The binder covered a patch of the target, a PRC-barrel domain-containing protein from Paracoccaceae, built around a loop rich in glycine and hydrophobic side chains, with polar and charged residues nearby. What is said here about binding, like every structure described, was computed rather than measured.

Target sequence: MTEDLIATTETVRASSVTGTDVFNLQGDKIGTVDDIVIDKKSGAARYAVMSFGGFFGIGETYHPLPWEKLSYDSRLAGFVVDLDKQKLEAAPRFERGNDPDWRDPRFAADLRMYYGIPPML

Starting binder, a 94-residue minibinder: SSFLERVVERSKEIVLKYLAPEHRKKLEDLVDELKAKIKEKGIPVKEQEETAKKLLDVFANFVGLHMSPDEAAKAFKELKAAVEEEIAEFRKNN

Predicted structure:
Amino acid sequence: MTEDLIATTETVRASSVTGTDVFNLQGDKIGTVDDIVIDKKSGAARYAVMSFGGFFGIGETYHPLPWEKLSYDSRLAGFVVDLDKQKLEAAPRFERGNDPDWRDPRFAADLRMYYGIPPML
Amino acid sequence: SSFLERVVERSKEIVLKYLAPEHRKKLEDLVDELKAKIKEKGIPVKEQEETAKKLLDVFANFVGLHMSPDEAAKAFKELKAAVEEEIAEFRKNN
């Protein structure tokens, strides 16, 4: 049984999360947190939106990541996910201005199924 | 830089081979924006190889968004080969 360090250990300011680098398990940078999607009623963070690729803000794609996938590593000063570049090529993504419907329960279920995470309560 | 501009131009030509006509304006706008940013930033020689890899990611994202899976796979294979060739040539001269 793996401990959920995000759920049990710390709080963070949203401003400290945006702009934070995201790394794969090998320590390679794969992207940057662009935004956090928060449930308006509960205040829970539902997704991190990771930017991938791009050149000075040009040609980026955005990848919704279930918040539970992110583990902070103080040595890297960033989040670590089990997601490499090849897995990103098949992952759900969108371009700026074409956000998914964050409130659609089917979107949430499909995303969690892709990342292999149990349904939210 | 002529190296980074060649990367952009070769990538544009490859994408055009597979891209449906209704998306050509988006590609032209992307290319114009990339060239302008490259000129504005003045990328140092020591950073140009890494920048070429970022440009490959930009075009890979574009083909993944605007092409069928089969077309995108063909375009990406050619893009990767072309950018790798340009990087190899750049290394010979730098």
């Amino acid at each position: 049984m793996t401990e959920d360090l995000i759920a049990t250990t710390e709080t963070v300011r949203a401003s400290s999360v945006t702009g934070t680098d995201v790394f794969n398990l090998q320590g390679d940078k794969i992207g940057t947190v662009d935004d956090i999607v928060i449930d308006k009623k509960s205040g829970a963070a539902r997704y991190a939106v990771m930017s991938f690729g791009g050149f000075f803000g040009i040609g980026e794609t955005y990848h919704p990541l279930p918040w539970e996938k992110l583990s902070y590593d103080s040595r890297l000063a960033g989040f670590v996910v089990d997601l490499d570049k090849q897995k990103l090529e098949a992952a759900p993504r969108f371009e700026r201005g074409n956000d998914p419907d964050w409130r659609d329960p089917r979107f949430a279920a499909d995303l969690r199924m892709y990342y292999g995470i149990p349904p939210m309560l | 830089s002529s190296f980074l501009e060649r990367v952009v131009e070769r990538s544009k030509e490859i994408v055009l081979k597979y891209l449906a006509p209704e998306h050509r304006k988006k590609l032209e706008d992307l290319v114009d924006e990339l060239k302008a940013k490259i000129k504005e930033k003045g990328i140092p020689v020591k950073e140009q190889e890494e920048t070429a890899k970022k440009l490959l990611d930009v075009f890979a994202n574009f083909v993944g968004l605007h092409m069928s899976p089969d077309e995108a796979a063909k375009a990406f294979k050619e893009l990767k080969a072309a950018v790798e060739e340009e990087i190899a040539e750049f290394r010979k001269n730098n």

The binder's second and third helices met the target loop at Gly54, Phe55, Phe56, Ile58 and Gly59. The third helix also reached the target's Phe52, Thr61, Lys85 and Glu95. Each variant was made from the baseline, the best design up to that point, and compared with it.

## Variant 1: Lys37Phe

When Lys37Phe was put into the binder, predicted affinity fell. Lys37, in the second helix, had lain against the target's Phe55, Phe56 and Ile58, as lysine's long hydrocarbon stem allows. The variant could not be placed reliably on the target, so the cause remained uncertain.

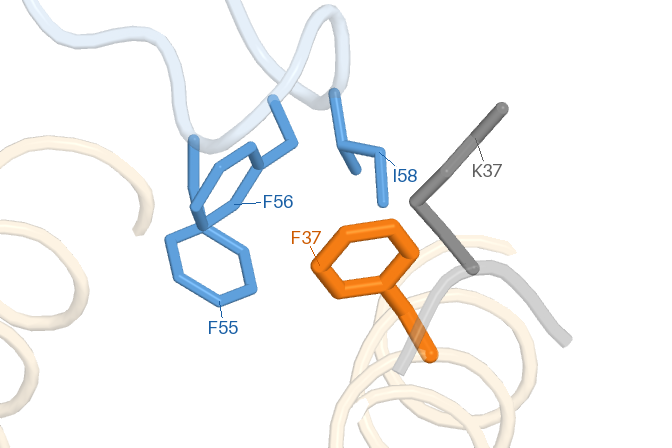
Lys37Phe near the target's Phe55, Phe56 and Ile58, with the old side chain gray, the new one orange and target residues blue. Dashes in these pictures mark polar contacts in a single prediction; only those that persist from model to model count as bonds in the text.

## Variant 2: Glu33Lys

Glu33Lys left modelled binding level with the baseline. Both side chains rested on the target's Ile58, suggesting that this second-helix contact depended little on charge. The binder's Asn61 gained a hydrogen bond to the target's Arg93, but the mutation was not kept.

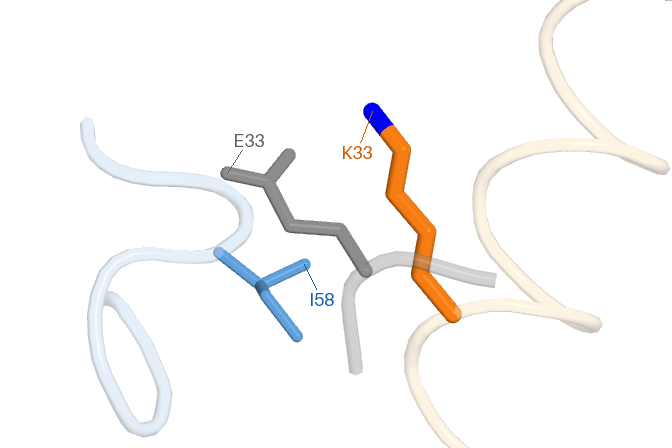
Glu33Lys beside the target's Ile58.

## Variant 3: Val58His

For Val58His, the prediction was a steep decline. Val58, in the third helix, had sat against the target's Gly54, and histidine gave no dependable complex. Glycine lets a partner approach the backbone closely, probably leaving little room for a ring.

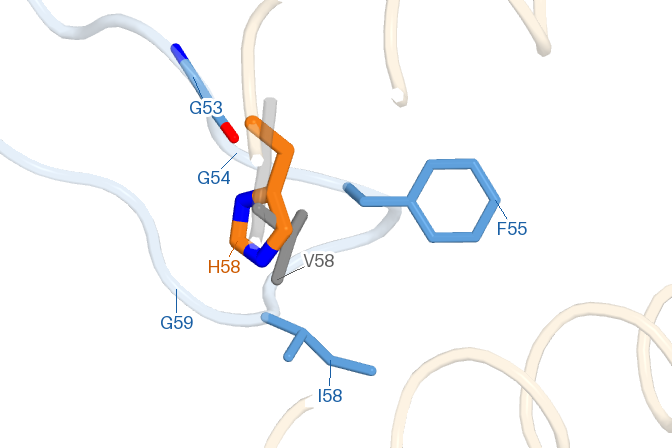
Val58His with target residues Gly53, Gly54, Phe55, Ile58 and Gly59.

## Variant 4: Thr51Gln/Asp57Gln

With Thr51Gln/Asp57Gln in the third helix, predicted affinity rose. The longer Gln51 kept threonine's contact with the target's Phe55 and also reached Phe56. Gln57 exchanged aspartate's salt bridge to the target's Lys85 for a hydrogen bond and leaned on Phe52.

The binder's Ile43 also settled against Phe55 and Phe56, and its Gly64 backbone hydrogen-bonded to Arg93. Fuller burial of the aromatic rings may explain the gain, though neither mutation could be credited alone. This became the baseline.

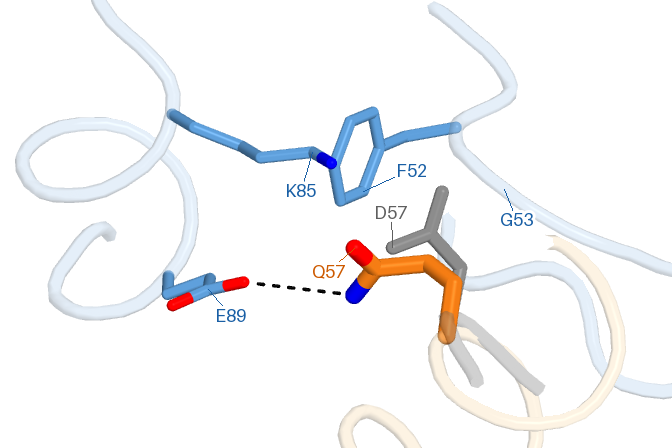
Asp57Gln with the target's Phe52, Gly53, Lys85 and Glu89.

## Variant 5: Glu33Lys/Gln57Asp

Glu33Lys/Gln57Asp brought modelled binding below the baseline. Lys33 still met the target's Ile58, but Asp57 only grazed Phe52 and Lys85, and the Gly64 bond to Arg93 vanished, although contacts formed elsewhere. Since Glu33Lys had been neutral earlier, aspartate was the likelier cause.

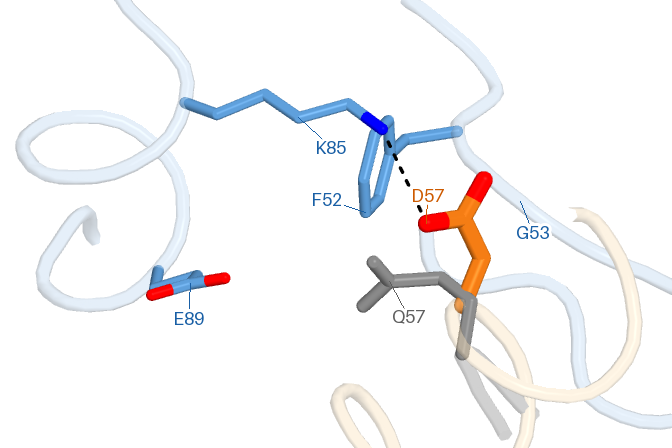
Gln57Asp near the target's Phe52, Gly53, Lys85 and Glu89.

## Variant 6: Val58Met

The prediction for Val58Met was a decline. Valine by now touched the target's Gly54, Phe55 and Gly59. Methionine kept the glycines but lost Phe55, as did the binder's Ile43. A longer side chain apparently fitted poorly here, even a hydrophobic one.

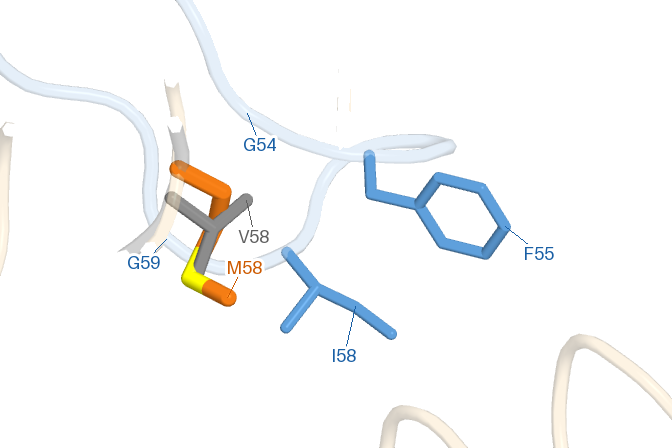
Val58Met with target residues Gly54, Phe55, Ile58 and Gly59.

## Variant 7: Leu34Ile/Val58Ile

When Leu34Ile/Val58Ile was introduced, predicted affinity fell sharply, and no trustworthy arrangement emerged. Leu34, in the second helix, had nestled against the target's Phe55 and Ile58, while Val58 shared Phe55. Both mutations preserved hydrophobicity, suggesting that shape mattered at one or both positions.

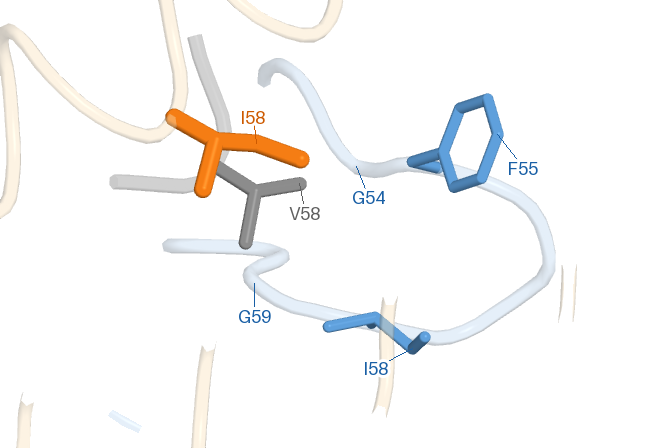
Val58Ile near the target's Gly54, Phe55, Ile58 and Gly59.

## Variant 8: Ile43Val/Leu65Ala

Ile43Val/Leu65Ala lowered modelled binding. In a binder loop, Val43 kept the target's Phe56 but no longer reached Phe55. In the third helix, Ala65 lost leucine's hold on Thr61 and scarcely brushed Glu95. Either shortening could have left too little surface buried.

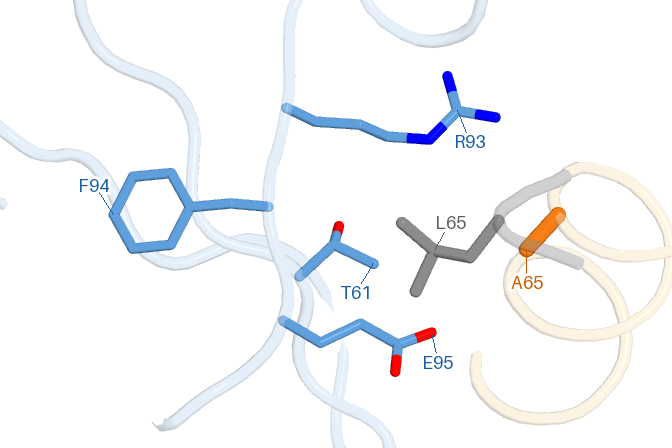
Leu65Ala with the target's Thr61, Arg93, Phe94 and Glu95.

## Variant 9: Leu34Tyr

For Leu34Tyr, the computed result was a large decline. No reliable binding position was found. Leucine's place against the target's Phe55 and Ile58 was probably too confined for a bulky ring bearing a hydroxyl.

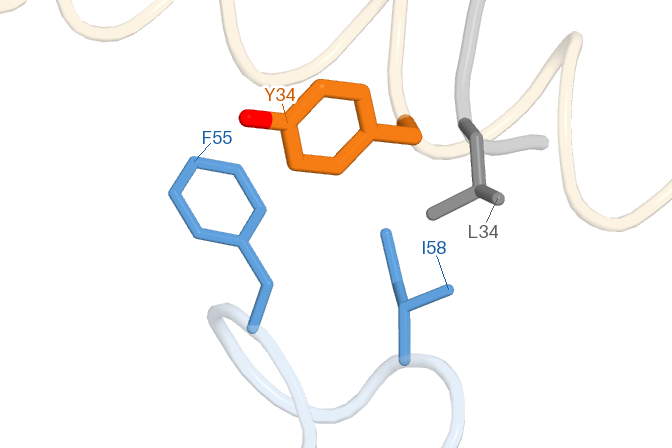
Leu34Tyr beside the target's Phe55 and Ile58.

## Variant 10: Lys37Leu/Lys54Ile

With Lys37Leu/Lys54Ile, predicted affinity fell. Leu37 retained the target's Phe55, Phe56 and Ile58, and Ile54, in the third helix, pressed on Phe55, which lysine had only skimmed. However, the binder's Ile43 and Gln51 both lost Phe56. The added hydrophobic bulk may have disturbed its neighbors.

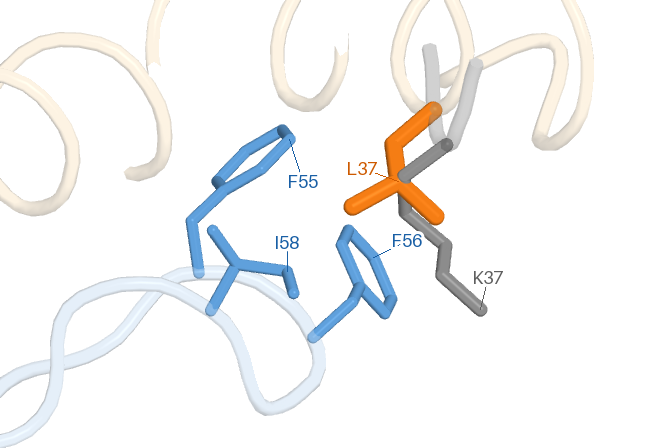
Lys37Leu with the target's Phe55, Phe56 and Ile58.

## Variant 11: Gln51His/Gln57Asp

Gln51His/Gln57Asp took modelled binding down. His51 preserved the contacts with the target's Phe55 and Phe56. Asp57 regained the salt bridge to Lys85 but gave up Phe52, and Gly64 again lost Arg93. The pattern resembled variant 5, casting further suspicion on aspartate without clearing histidine.

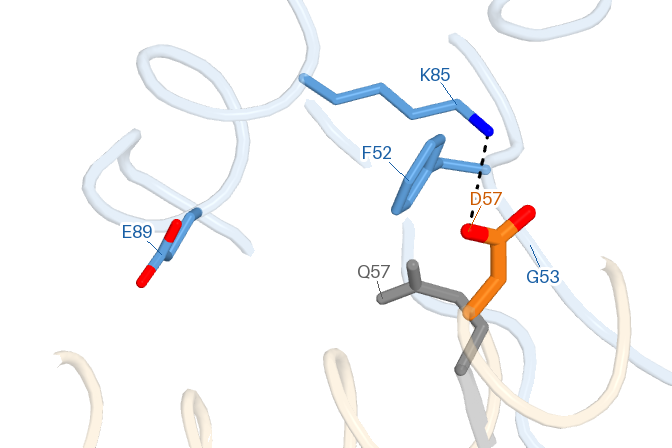
Gln57Asp alongside the target's Phe52, Gly53, Lys85 and Glu89.

## Variant 12: Leu30Ser/Leu65His

The prediction for Leu30Ser/Leu65His was a drop from the baseline. Ser30, in the second helix, lost leucine's faint contact with the target's Ile58. His65 hydrogen-bonded to Thr61 and touched Arg93, Phe94 and Glu95, while the Gly64 bond to Arg93 disappeared. Broader contact at position 65 did not ensure a gain, and the mutations' effects could not be separated.

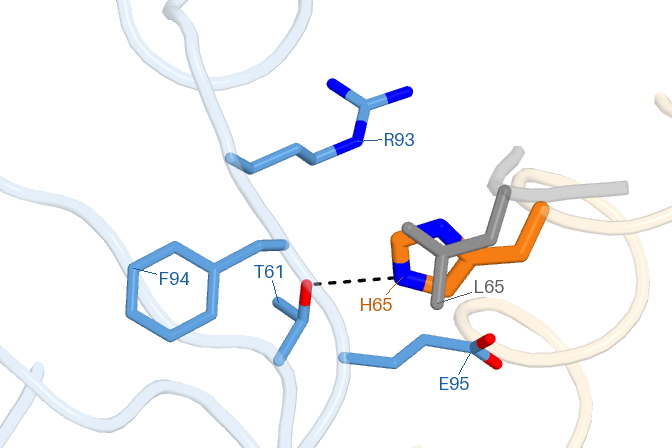
Leu65His with the target's Thr61, Arg93, Phe94 and Glu95.

## Variant 13: Lys37His

When Lys37His was put into the binder, predicted affinity held, and the baseline was retained. Histidine covered the target's Phe55, Phe56 and Ile58 just as lysine had. Given the phenylalanine and leucine variants, this position may prefer a side chain that combines packing surface with some polarity.

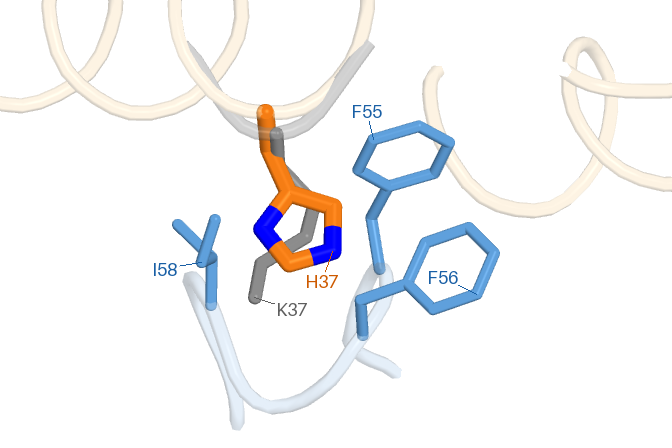
Lys37His beside the target's Phe55, Phe56 and Ile58.

## Variant 14: Asn61Ser

Asn61Ser reduced modelled binding. From the third helix, asparagine had hydrogen-bonded to the target backbone at Phe52 and Gly59 and rested on Thr61. Serine, apparently too short, made neither bond. The binder's Val58 also lost Phe55 and Leu65 slid from Thr61 to Arg93, suggesting that asparagine helped seat the helix.

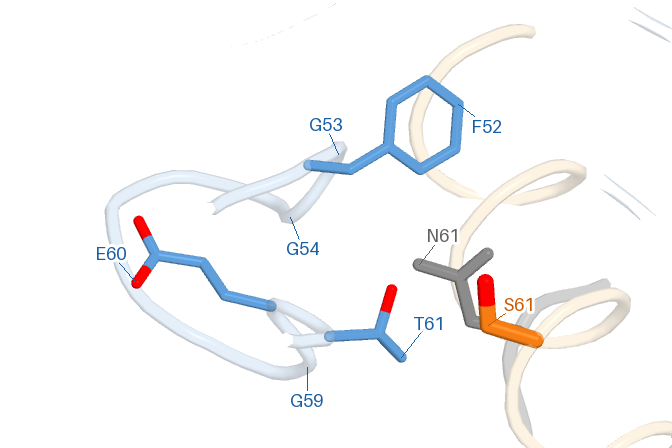
Asn61Ser with target residues Phe52, Gly53, Gly54, Gly59, Glu60 and Thr61.

## Variant 15: Val58Gln/Asn61Gln

For Val58Gln/Asn61Gln, the computed outcome was a severe decline, with no credible model of the complex. Both mutations lengthened side chains that had sat close to the target loop. Crowding near Gly54 or an amide displaced from its backbone partners could have been responsible.

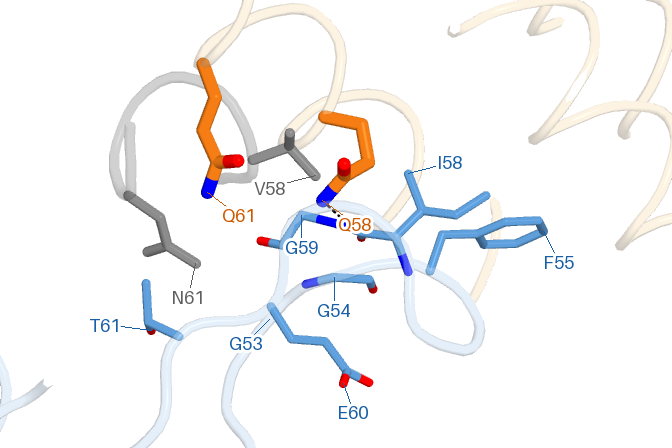
Val58Gln/Asn61Gln near the target's Gly53, Gly54, Phe55, Ile58, Gly59, Glu60 and Thr61.

## Variant 16: His66Arg

With His66Arg, predicted affinity rose. Histidine, in the third helix, had hardly reached the target's Glu95, whereas the longer, positively charged arginine formed a salt bridge with it. The binder's Leu65 also gained contact with Arg93. The new charge pair plausibly secured this edge of the interface, and the variant became the baseline.

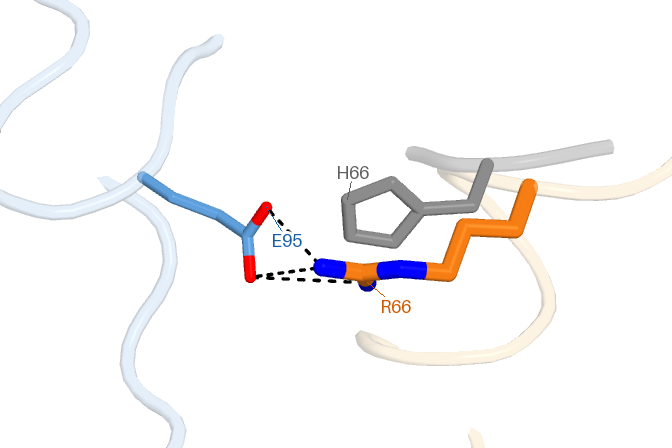
His66Arg beside the target's Glu95.

## Variant 17: Leu65Lys/Arg66Glu

Leu65Lys/Arg66Glu sent modelled binding far below the baseline. Lys65 took over the salt bridge to the target's Glu95 but lacked leucine's contacts with Thr61 and Arg93. Glu66, perhaps repelled by Glu95, made no lasting contact. Farther away, the binder's Glu33 lost Ile58, Val58 lost Phe55 and Asn61 lost its bond to Phe52, suggesting that the whole binder had shifted.

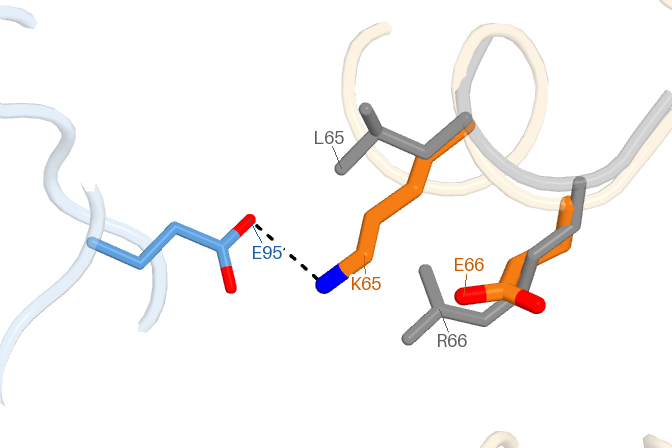
Leu65Lys/Arg66Glu near the target's Glu95, with the old binder laid onto the new pose.

## Variant 18: Gln57Leu

The prediction for Gln57Leu was a decline. In this baseline, glutamine lay on the target's Phe52 without a steady bond to Lys85. Leucine touched Gly53 instead. As with aspartate, weakened contact with Phe52 may have been the cost.

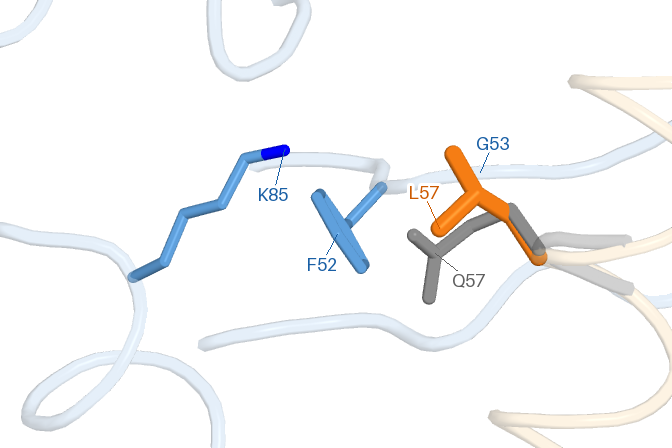
Gln57Leu with the target's Phe52, Gly53 and Lys85.

## Variant 19: Leu30Lys/Leu55Glu

When Leu30Lys/Leu55Glu was introduced, predicted affinity fell steeply, and the binder's placement became uncertain. Leu30 had been marginal at the target's Ile58, but Leu55, in the third helix, had directly supported Phe55. Burying a carboxylate against that ring seemed the likelier problem, though either charge might have disturbed the binder's fold.

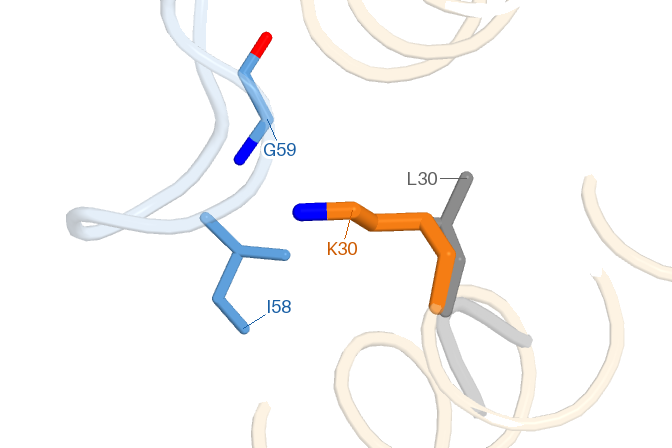
Leu30Lys near the target's Ile58 and Gly59, with the variant laid onto the earlier design's pose.

## The final design

The best design was variant 16, carrying Thr51Gln/Asp57Gln/His66Arg. Its interface was modelled with confidence, and it was predicted to bind far better than the starting binder.

Final sequence: SSFLERVVERSKEIVLKYLAPEHRKKLEDLVDELKAKIKEKGIPVKEQEEQAKKLLQVFANFVGLRMSPDEAAKAFKELKAAVEEEIAEFRKNN

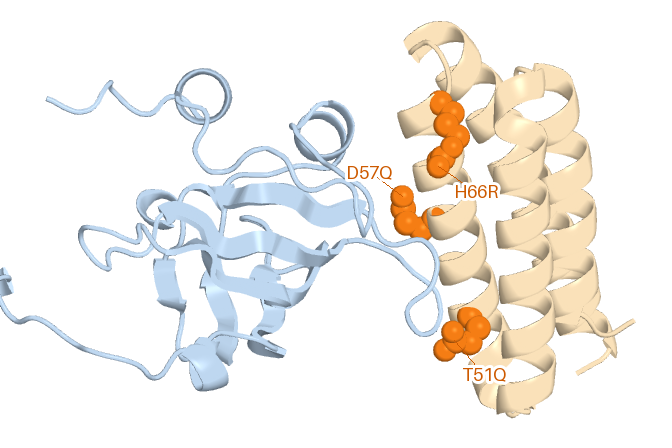
The final complex, with the target pale blue, the binder pale orange and side chains differing from the start as orange spheres.

## What the predictions favored

At the center, the predictions favored a close-fitting cradle for the target's Phe55, Phe56 and Ile58. The binder supplied aliphatic side chains at Leu34, Ile38, Ile43 and Leu55, supplemented by Glu33, Lys37, Lys41 and Gln51. Position 33 also tolerated lysine, and position 37 histidine. Against the target's glycines, compact Val58 fared better than every variant with a larger replacement, and Asn61 had the reach to bond with the backbone.

At the edges, the predictions favored binder Gln57 on the target's Phe52, Leu65 across Thr61, Arg93 and Glu95, the Gly64 backbone bonded to Arg93, and a long, positive Arg66 paired with Glu95. They argued against bulky rings at binder positions 34 and 58, purely hydrophobic replacements at 37 and 57, and shortening at 61. Less certainly, because these mutations came in pairs, they also disfavored trimming 43 or 65 and placing negative charge at 55, 57 or 66.